# Fitting a nanobody to a DUF7710 domain

An arginine on a helix of the target, a DUF7710 domain-containing protein, stood out at the binding site. It offered the starting nanobody both a charged side chain and a backbone to hydrogen-bond with, and close by lay a cluster of phenylalanines.

Target sequence: MQEGVYIFIGNEAQFPSGVFTTIENAKQWIEKYSLSGILNKYPLDEGLYDWAIKKDFFTAKNEHQKGAKFIQRFTSASMEHLHFENGQQI

Starting nanobody (VHH): QLQLVESGGGLVQAGGSLRLSCTASGFTIGAGWFRQGPGKEREFVASIEYYGGSTYYADSVKGRFTISRDNAKNTLYLQMNSLKSEDTAVYYCATNDFTTDEYDDEDEYDYWGKGTRVTVSS

Folding the sequences together gives this model.
């Protein structure tokens, strides 16, 4: 059962540029073009806000943090992630 | 836990420039700069989103200050140009391990540096 996918967003990008089922496939592509950015593992069928709360990585502190504007933009540093500079993991 | 170290402050003449740096000991998402002038409350200066690089500035610094970040080095920068005596303050970097939507609200930031002093002489 696929637990999650790896999503790459490059430096200065507004959008992801790749989705991978394995970290090895992502690394090969990132190395191929000497890319710089971050690779994050996203859970399937679960929003990051709900995921972070379930995992005890986040607790809403006020009503703003329970609102749609906050939820729709939410991401967390607690996601499994890898940083790349010029194709190399750092 | 997460630690932030500011640097780059100092004495500079009006009209001059300084570049502040803030290095985090770990990965951060929300990031911004605040400052506290003599006898004043701490105030928002600038913030930057992790993805897409959208930036926000207090009106008093728009066009003169530029915030940037190097996520690979966990480092936040503030380029301050055309400095005025009113910019004299202790400058603090502030971060979170989640996105900040109320970017100018200091209660949205869990981690703070100790500050770096900037003095603008006339």
């Amino acid at each position: 059962m696929q637990e999650g996918v790896y999503i790459f967003i490059g430096n200065e990008a507004q959008f992801p540029s790749g989705v991978f089922t394995t970290i090895e496939n992502a690394k090969q592509w990132i190395e191929k073009y000497s890319l710089s950015g971050i690779l994050n593992k996203y859970p399937l069928d679960e929003g990051l806000y709900d995921w972070a709360i379930k995992k005890d990585f986040f607790t809403a502190k006020n009503e703003h943090q329970k609102g749609a504007k906050f939820i729709q933009r939410f991401t967390s540093a607690s996601m499994e992630h890898l940083h790349f500079e010029n194709g190399q993991q750092i | 836990q997460l630690q932030l170290v500011e640097s780059g402050g100092g004495l500079v003449q009006a009209g001059g420039s300084l570049r502040l740096s803030c290095t985090a000991s770990g990965f951060t998402i929300g990031a911004g700069w605040f400052r506290q002038g003599p006898g004043k409350e701490r105030e928002f200066v600038a913030s930057i989103e992790y993805y897409g690089g959208s930036t926000y500035y207090a009106d008093s610094v728009k066009g003169r200050f530029t915030i940037s970040r190097d996520n690979a080095k966990n480092t936040l920068y503030l380029q301050m140009n055309s400095l005025k005596s009113e910019d004299t303050a202790v400058y603090y970097c502030a971060t979170n391990d989640f996105t900040t939507d109320e970017y100018d609200d200091e209660d949205e930031y869990d981690y703070w540096g100790k500050g770096t002093r900037v003095t603008v002489s006339s």

Residues are numbered sequentially along each chain, not by an antibody scheme, making that arginine the target's R73. Every structure below, and every gain, loss or tie, was estimated by computation rather than measured.

## Mutant 1: I29N and F98M

The binder's I29 rested against target loop residues T75 and A77, while its F98 sat among the target's F58, F70 and F74. The I29N/F98M variant was predicted to bind far less tightly than the starting design, which was kept.

No reliable arrangement of the complex emerged. Making one hydrophobic contact polar and removing a ring from another could each have been costly, but their shares could not be separated.

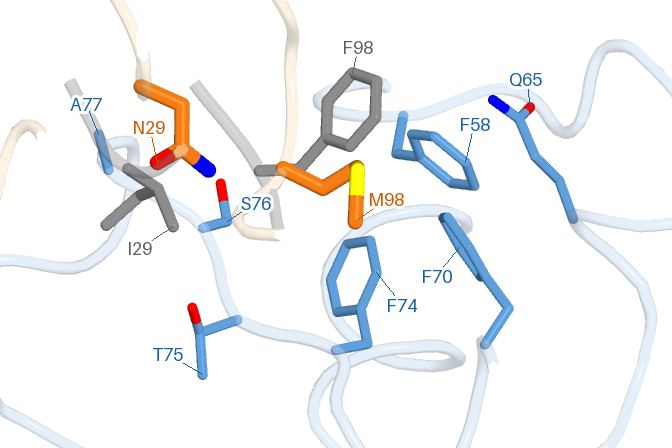
Binder mutations F98M and I29N (old side chains gray, new ones orange) with target F58, F70, F74, T75 and A77 (blue). In every panel, a dashed line is a polar contact in that particular model; the description keeps to bonds found in a majority of the models.

## Mutant 2: G52Y and F98W

G52Y replaced a binder glycine whose backbone hydrogen-bonded to that of target A13, and F98W enlarged the ring facing the target's phenylalanines. Their computed effect on binding was detrimental, and neither was kept.

The nanobody could not be placed with confidence. Both mutations added bulk, so crowding at either position was a possible cause.

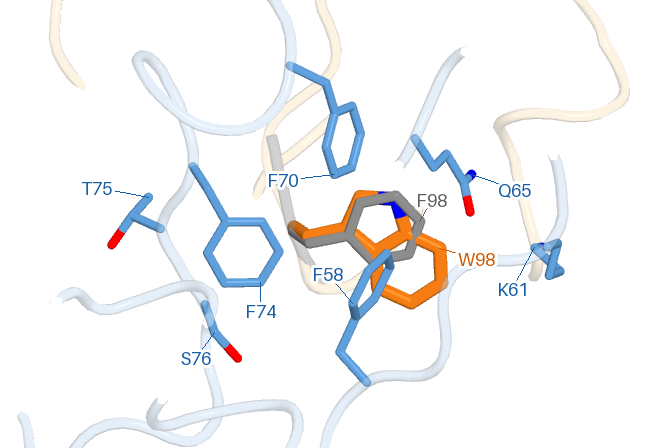
Binder mutation F98W with target F58, F70, F74 and their neighbors.

## Mutant 3: F98L

F98L changed only the binder ring that touched target F58, F70 and F74. It likely made a poorer binder than the starting design, so phenylalanine stayed.

The mutant's contacts were too uncertain to describe. Since leucine is also hydrophobic, the result suggested that the cluster preferred the broad, flat surface of an aromatic ring.

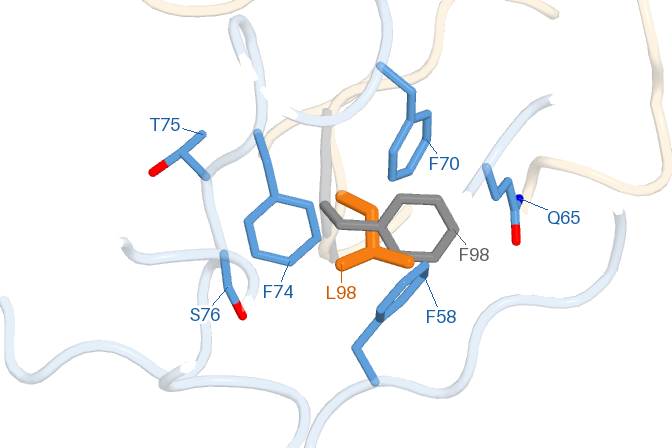
Binder mutation F98L beside target F58, F70 and F74.

## Mutant 4: D97R and E102D

The binder's D97 shared a backbone hydrogen bond with target A77, and its E102 lay against and hydrogen-bonded to target H64. Under D97R and E102D, predicted binding was better, and this became the best design so far.

R97 kept the backbone bond, leaned on A77 and hydrogen-bonded to target S78. The shorter D102 only grazed H64, and binder T99 lost its packing against target T75. Arginine's reach plausibly outweighed these losses, although neither mutation was tested alone.

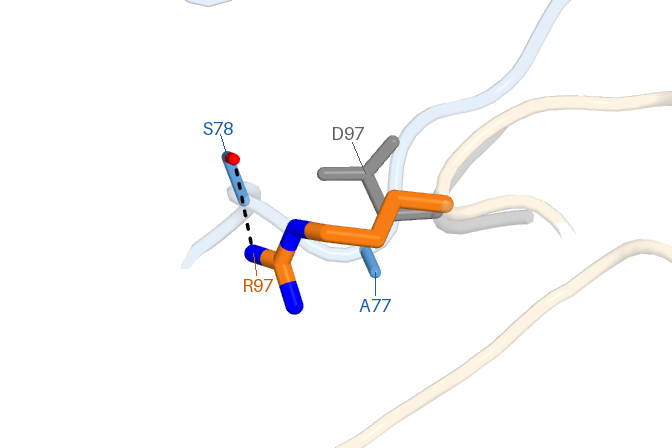
Binder mutation D97R with target A77 and S78.

## Mutant 5: R97L

R97L replaced the newly installed arginine, which contacted target A77 and S78. Given this mutation, the binder was expected to bind worse than the best design so far, and R97 was retained.

L97 preserved the backbone bond and packing at A77 but lost the hydrogen bond to S78. This suggested that arginine's polar tip contributed something a hydrocarbon could not.

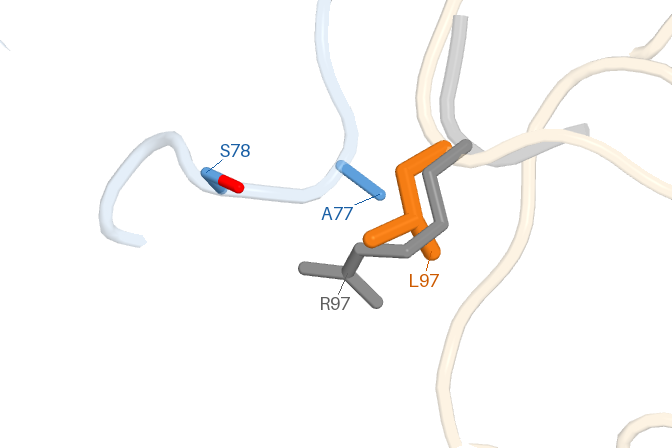
Binder mutation R97L with target A77 and S78.

## Mutant 6: G52R and R97E

G52R altered the binder's backbone partner for target A13, while R97E reversed the charge beside target A77 and S78. The modelled complex was less tight than that of the best design so far, and both mutations were dropped.

R52 lay against target Q14 without the A13 bond, and E97 held A77 but not S78. Binder Y51 gained contact with target T75, while binder I29 left target S76. Either missing hydrogen bond could have contributed to the decline.

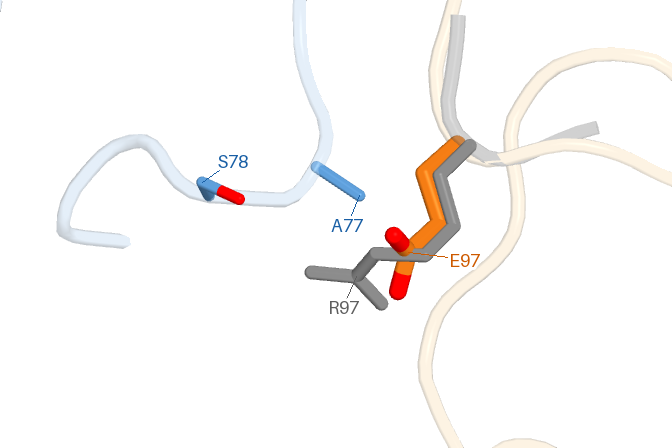
Binder mutation R97E with target A77 and S78.

## Mutant 7: Y51W and G52V

The binder's Y51 lay on target strand residues I9 and I38 and hydrogen-bonded to target N40; next door, G52 paired with target A13. The predicted effect of Y51W and G52V was strongly detrimental, and the pair was discarded.

No trustworthy binding geometry was found. Enlarging adjacent residues may have crowded the loop, and branched valine cannot readily adopt many of glycine's backbone angles.

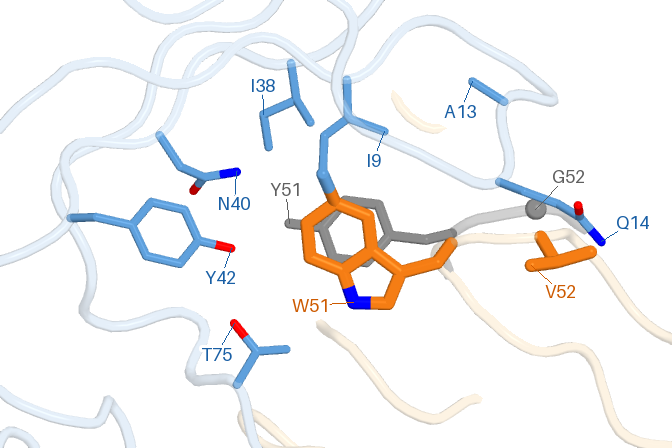
Binder mutations Y51W and G52V with target I9, A13, I38 and N40.

## Mutant 8: Y51L and T99I

Y51L removed the same tyrosine, and T99I replaced a binder threonine that touched target R73 and hydrogen-bonded to the target backbone at R73 and T75. Together they likely made a poorer binder than the best design so far, which stood.

The mutant's placement was uncertain. Each mutation removed a hydroxyl, so lost hydrogen bonds offered a reasonable explanation without singling out either position.

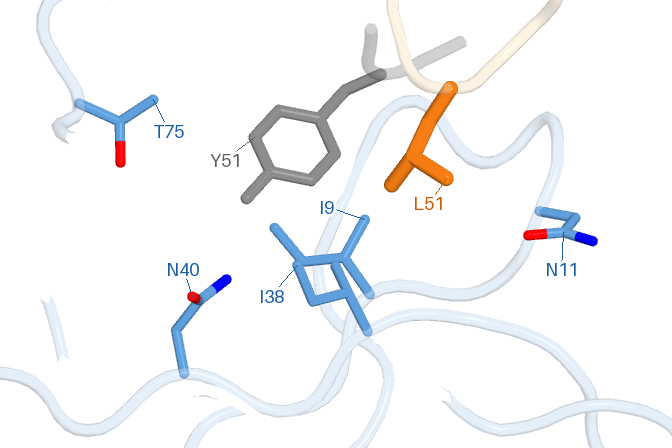
Binder mutation Y51L with target I9, I38, N40 and T75.

## Mutant 9: G52P

G52P changed only the binder glycine paired with target A13. Under this mutation, computed binding was worse, so glycine remained.

P52 made no lasting target contact. Its neighbor Y51 gave up target N40, instead touching target Q14 and hydrogen-bonding to the target backbone at Q14 and F15. Proline restricts backbone shape and lacks an amide hydrogen, which probably disturbed both the A13 pairing and the tyrosine's position.

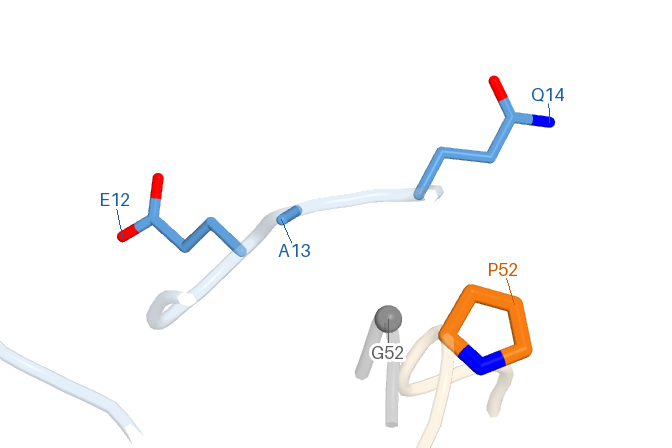
Binder mutation G52P with target E12, A13 and Q14.

## Mutant 10: E49D

The binder's E49 formed a salt bridge with target R73. Given E49D, the nanobody was expected to bind worse, and the mutation was not kept.

Aspartate carries the same charge on a side chain one carbon shorter, and D49 scarcely reached R73. The hydrogen bonds from binder Y51 and G52 to target N40 and A13 also disappeared, while the backbone of binder N71 bonded to target H83. Length apparently mattered, perhaps also for seating the adjoining loop.

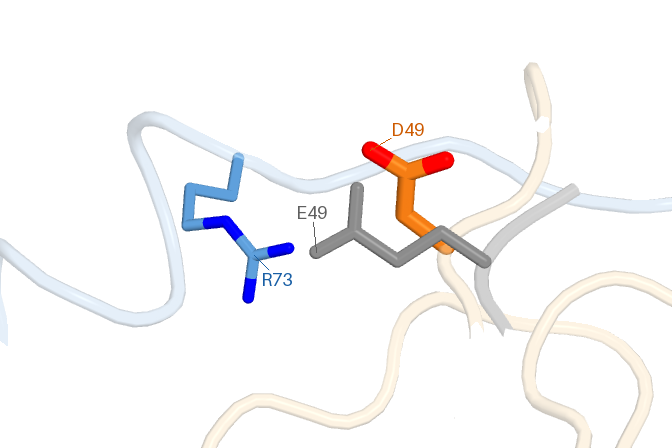
Binder mutation E49D with target R73.

## Mutant 11: F98Y and E106P

In the best design so far, binder F98 touched target F58 and F74 but no longer F70, and binder E106 had no consistent target partner. The F98Y/E106P variant was predicted to bind more tightly, and both mutations were carried forward.

Y98 met F58, F70 and F74, while P106 still had no stable contact. Tyrosine may have filled the aromatic cluster better, or proline may have stiffened the long binding loop; this mutant could not distinguish the two.

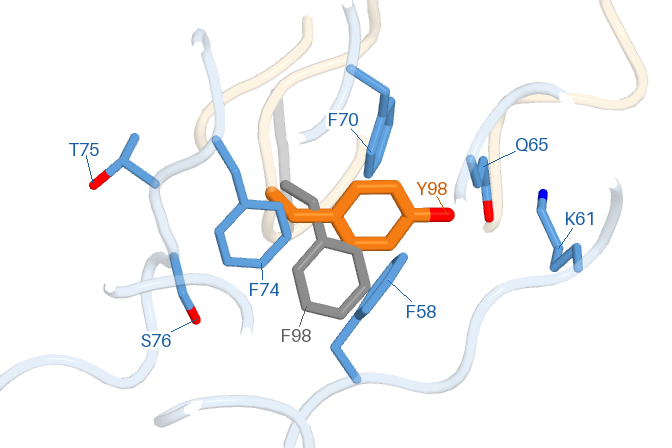
Binder mutation F98Y with target F58, F70 and F74.

## Mutant 12: I29L

The binder's I29 now lay along target T75, S76 and A77. The computed effect of I29L was favorable, making this the best design so far.

L29 touched the same residues, but contacts appeared elsewhere: binder Y51 with target T75, binder A72 with target E85, and a further hydrogen bond from binder R97 to the A77 backbone. Moving the side chain's branch point, while keeping it hydrophobic, may have let the surfaces settle together.

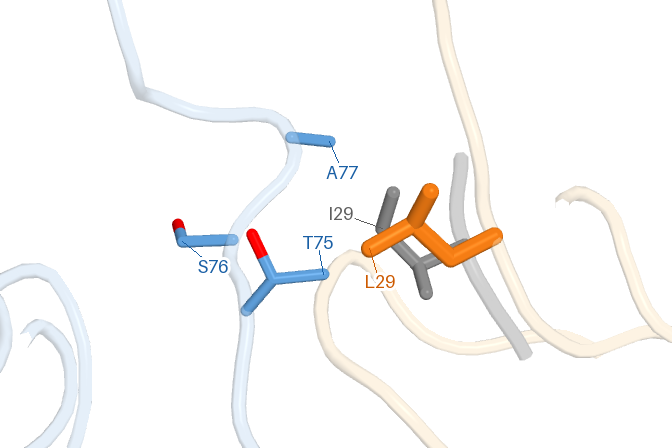
Binder mutation I29L with target T75, S76 and A77.

## Mutant 13: G53R

G53R put arginine at a binder position with no persistent target contact. The result was likely a far poorer binder than the best design so far, and it was set aside.

R53 lay against target E12 and formed a salt bridge with it, while binder A72 lost target E85. These contacts did not explain so large a drop. The loop may have needed glycine's flexibility more than it benefited from a charge pair.

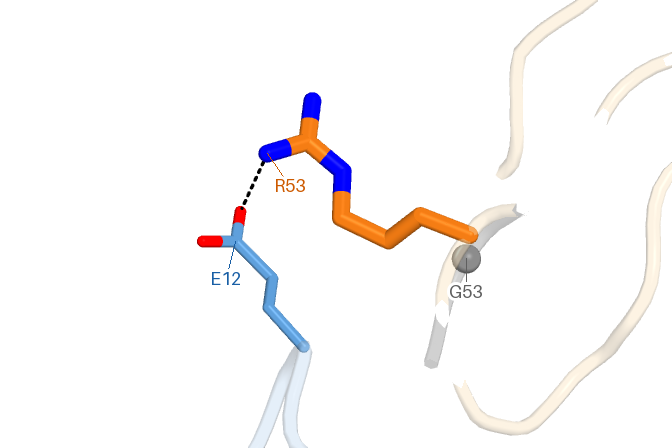
Binder mutation G53R with target E12.

## Mutant 14: T28S

T28S trimmed a methyl group from a binder residue with no regular hold on the target. Predicted binding was essentially unaffected, and the best design so far stayed unchanged.

S28 merely brushed target A77, consistent with a peripheral position where the methyl mattered little.

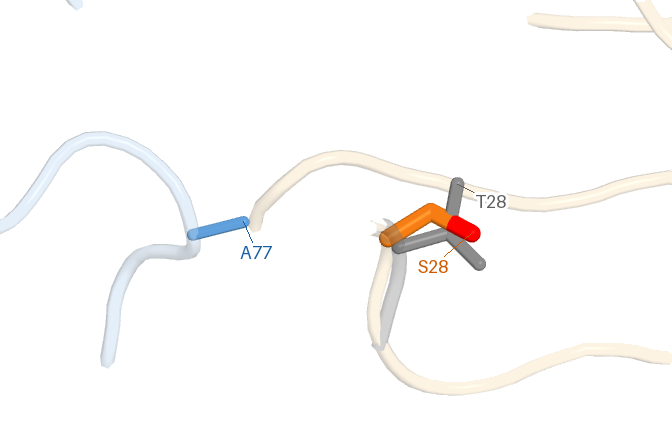
Binder mutation T28S with target A77.

## Mutant 15: T28S and G30D

T28S returned alongside G30D; neither original binder residue steadily touched the target. Given both, the nanobody was expected to bind better, and it became the best design so far.

S28 again skimmed target A77, and D30 found no stable partner. However, target R73 gained a hydrogen bond to the backbone of binder T100 and packing from binder D101. Because T28S alone was neutral, G30D probably supplied the gain, at least alongside serine, perhaps through loop shape or longer-range attraction to R73.

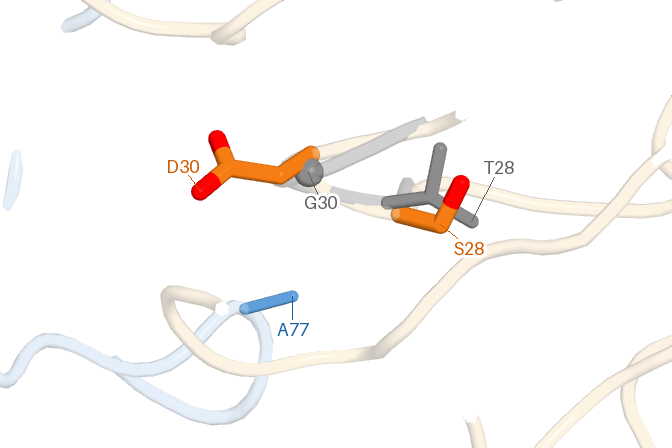
Binder mutations T28S and G30D with target A77.

## Mutant 16: G52N and R97Y

Binder G52 still paired with target A13, and binder R97 held target A77 and S78. The complex with the G52N/R97Y variant was modelled as far less tight, and neither mutation was retained.

N52 made only glancing contact with A13. Y97 kept the packing and backbone pairing at A77, and its backbone bonded to target S76, but the S78 bond and the extra A77 bond vanished. Target R73 also swapped a salt bridge from binder D101 to D30. The lost hydrogen bonds at either mutated position may have outweighed the new contacts.

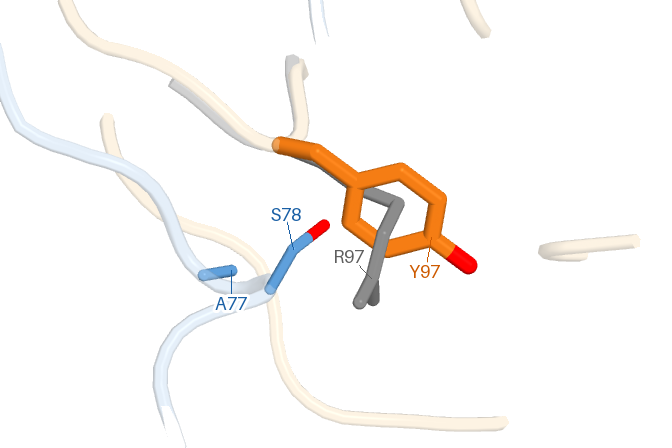
Binder mutation R97Y with target A77 and S78.

## Mutant 17: L29I and Y51F

Binder L29 lined target T75, S76 and A77, while binder Y51 touched target I9, I38 and T75 and hydrogen-bonded to N40. The predicted effect of L29I and Y51F was strongly detrimental, so both were rejected.

I29 kept the same partners, but F51 lost N40 and I38. Elsewhere, binder Y50 met I38, and binder T99 replaced D101 in packing against target R73. Losing tyrosine's hydroxyl probably hurt, although L29I also undid an earlier gain.

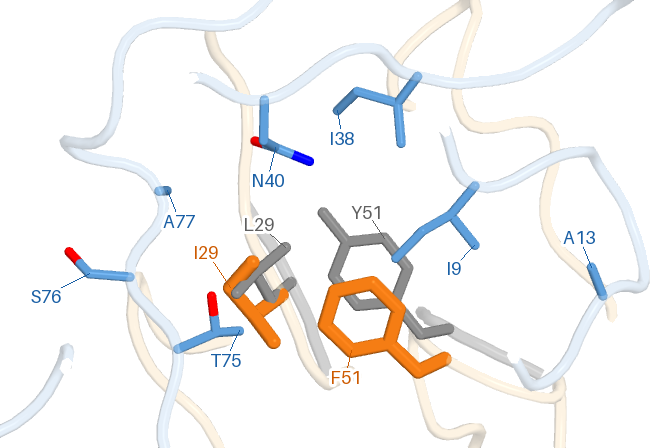
Binder mutations Y51F and L29I with target I9, I38, N40, T75, S76 and A77.

## The best design overall

Mutant 15 finished best, carrying T28S, I29L, G30D, D97R, F98Y, E102D and E106P. It was predicted to bind far better than the starting nanobody, with a confidently modelled interface.

Final sequence: QLQLVESGGGLVQAGGSLRLSCTASGFSLDAGWFRQGPGKEREFVASIEYYGGSTYYADSVKGRFTISRDNAKNTLYLQMNSLKSEDTAVYYCATNRYTTDDYDDPDEYDYWGKGTRVTVSS

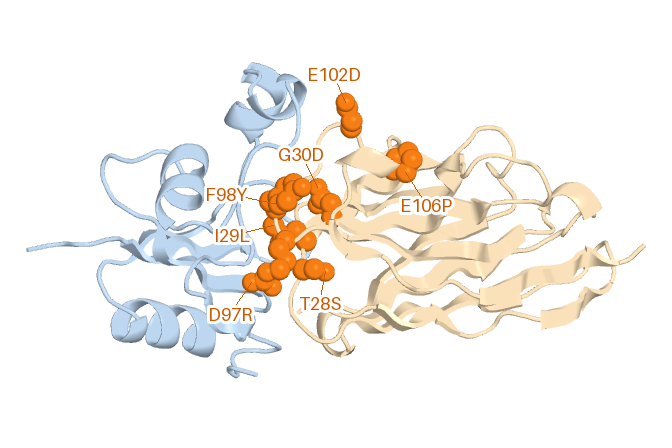
The whole final complex, with the target pale blue, the binder pale orange and side chains that differ from the start as orange spheres.

## What this target wants from a binder

The predictions favored a binder that followed the target's T75–S78 loop closely, with leucine at binder position 29, arginine at 97 to reach S78, and threonine at 99 bonding to the backbone. The target's phenylalanine cluster suited phenylalanine or tyrosine at binder position 98, with tyrosine tested only alongside P106. Against the target's strands, the models preferred tyrosine at 51, whose ring packed while its hydroxyl could reach N40.

Around target R73, they favored acidic binder residues: glutamate at 49 for its reach, and aspartate at 30, apparently acting indirectly. Binder F27 on the target's strands, and D101, D107, E108 and D110 around target K61–Q65, also formed part of the interface but were never varied.

The predictions argued against shortening E49, putting leucine at 97 or 98, or replacing the binder's glycines at 52 and 53. Every mutant that altered either glycine fared worse, even one that gained a salt bridge to target E12.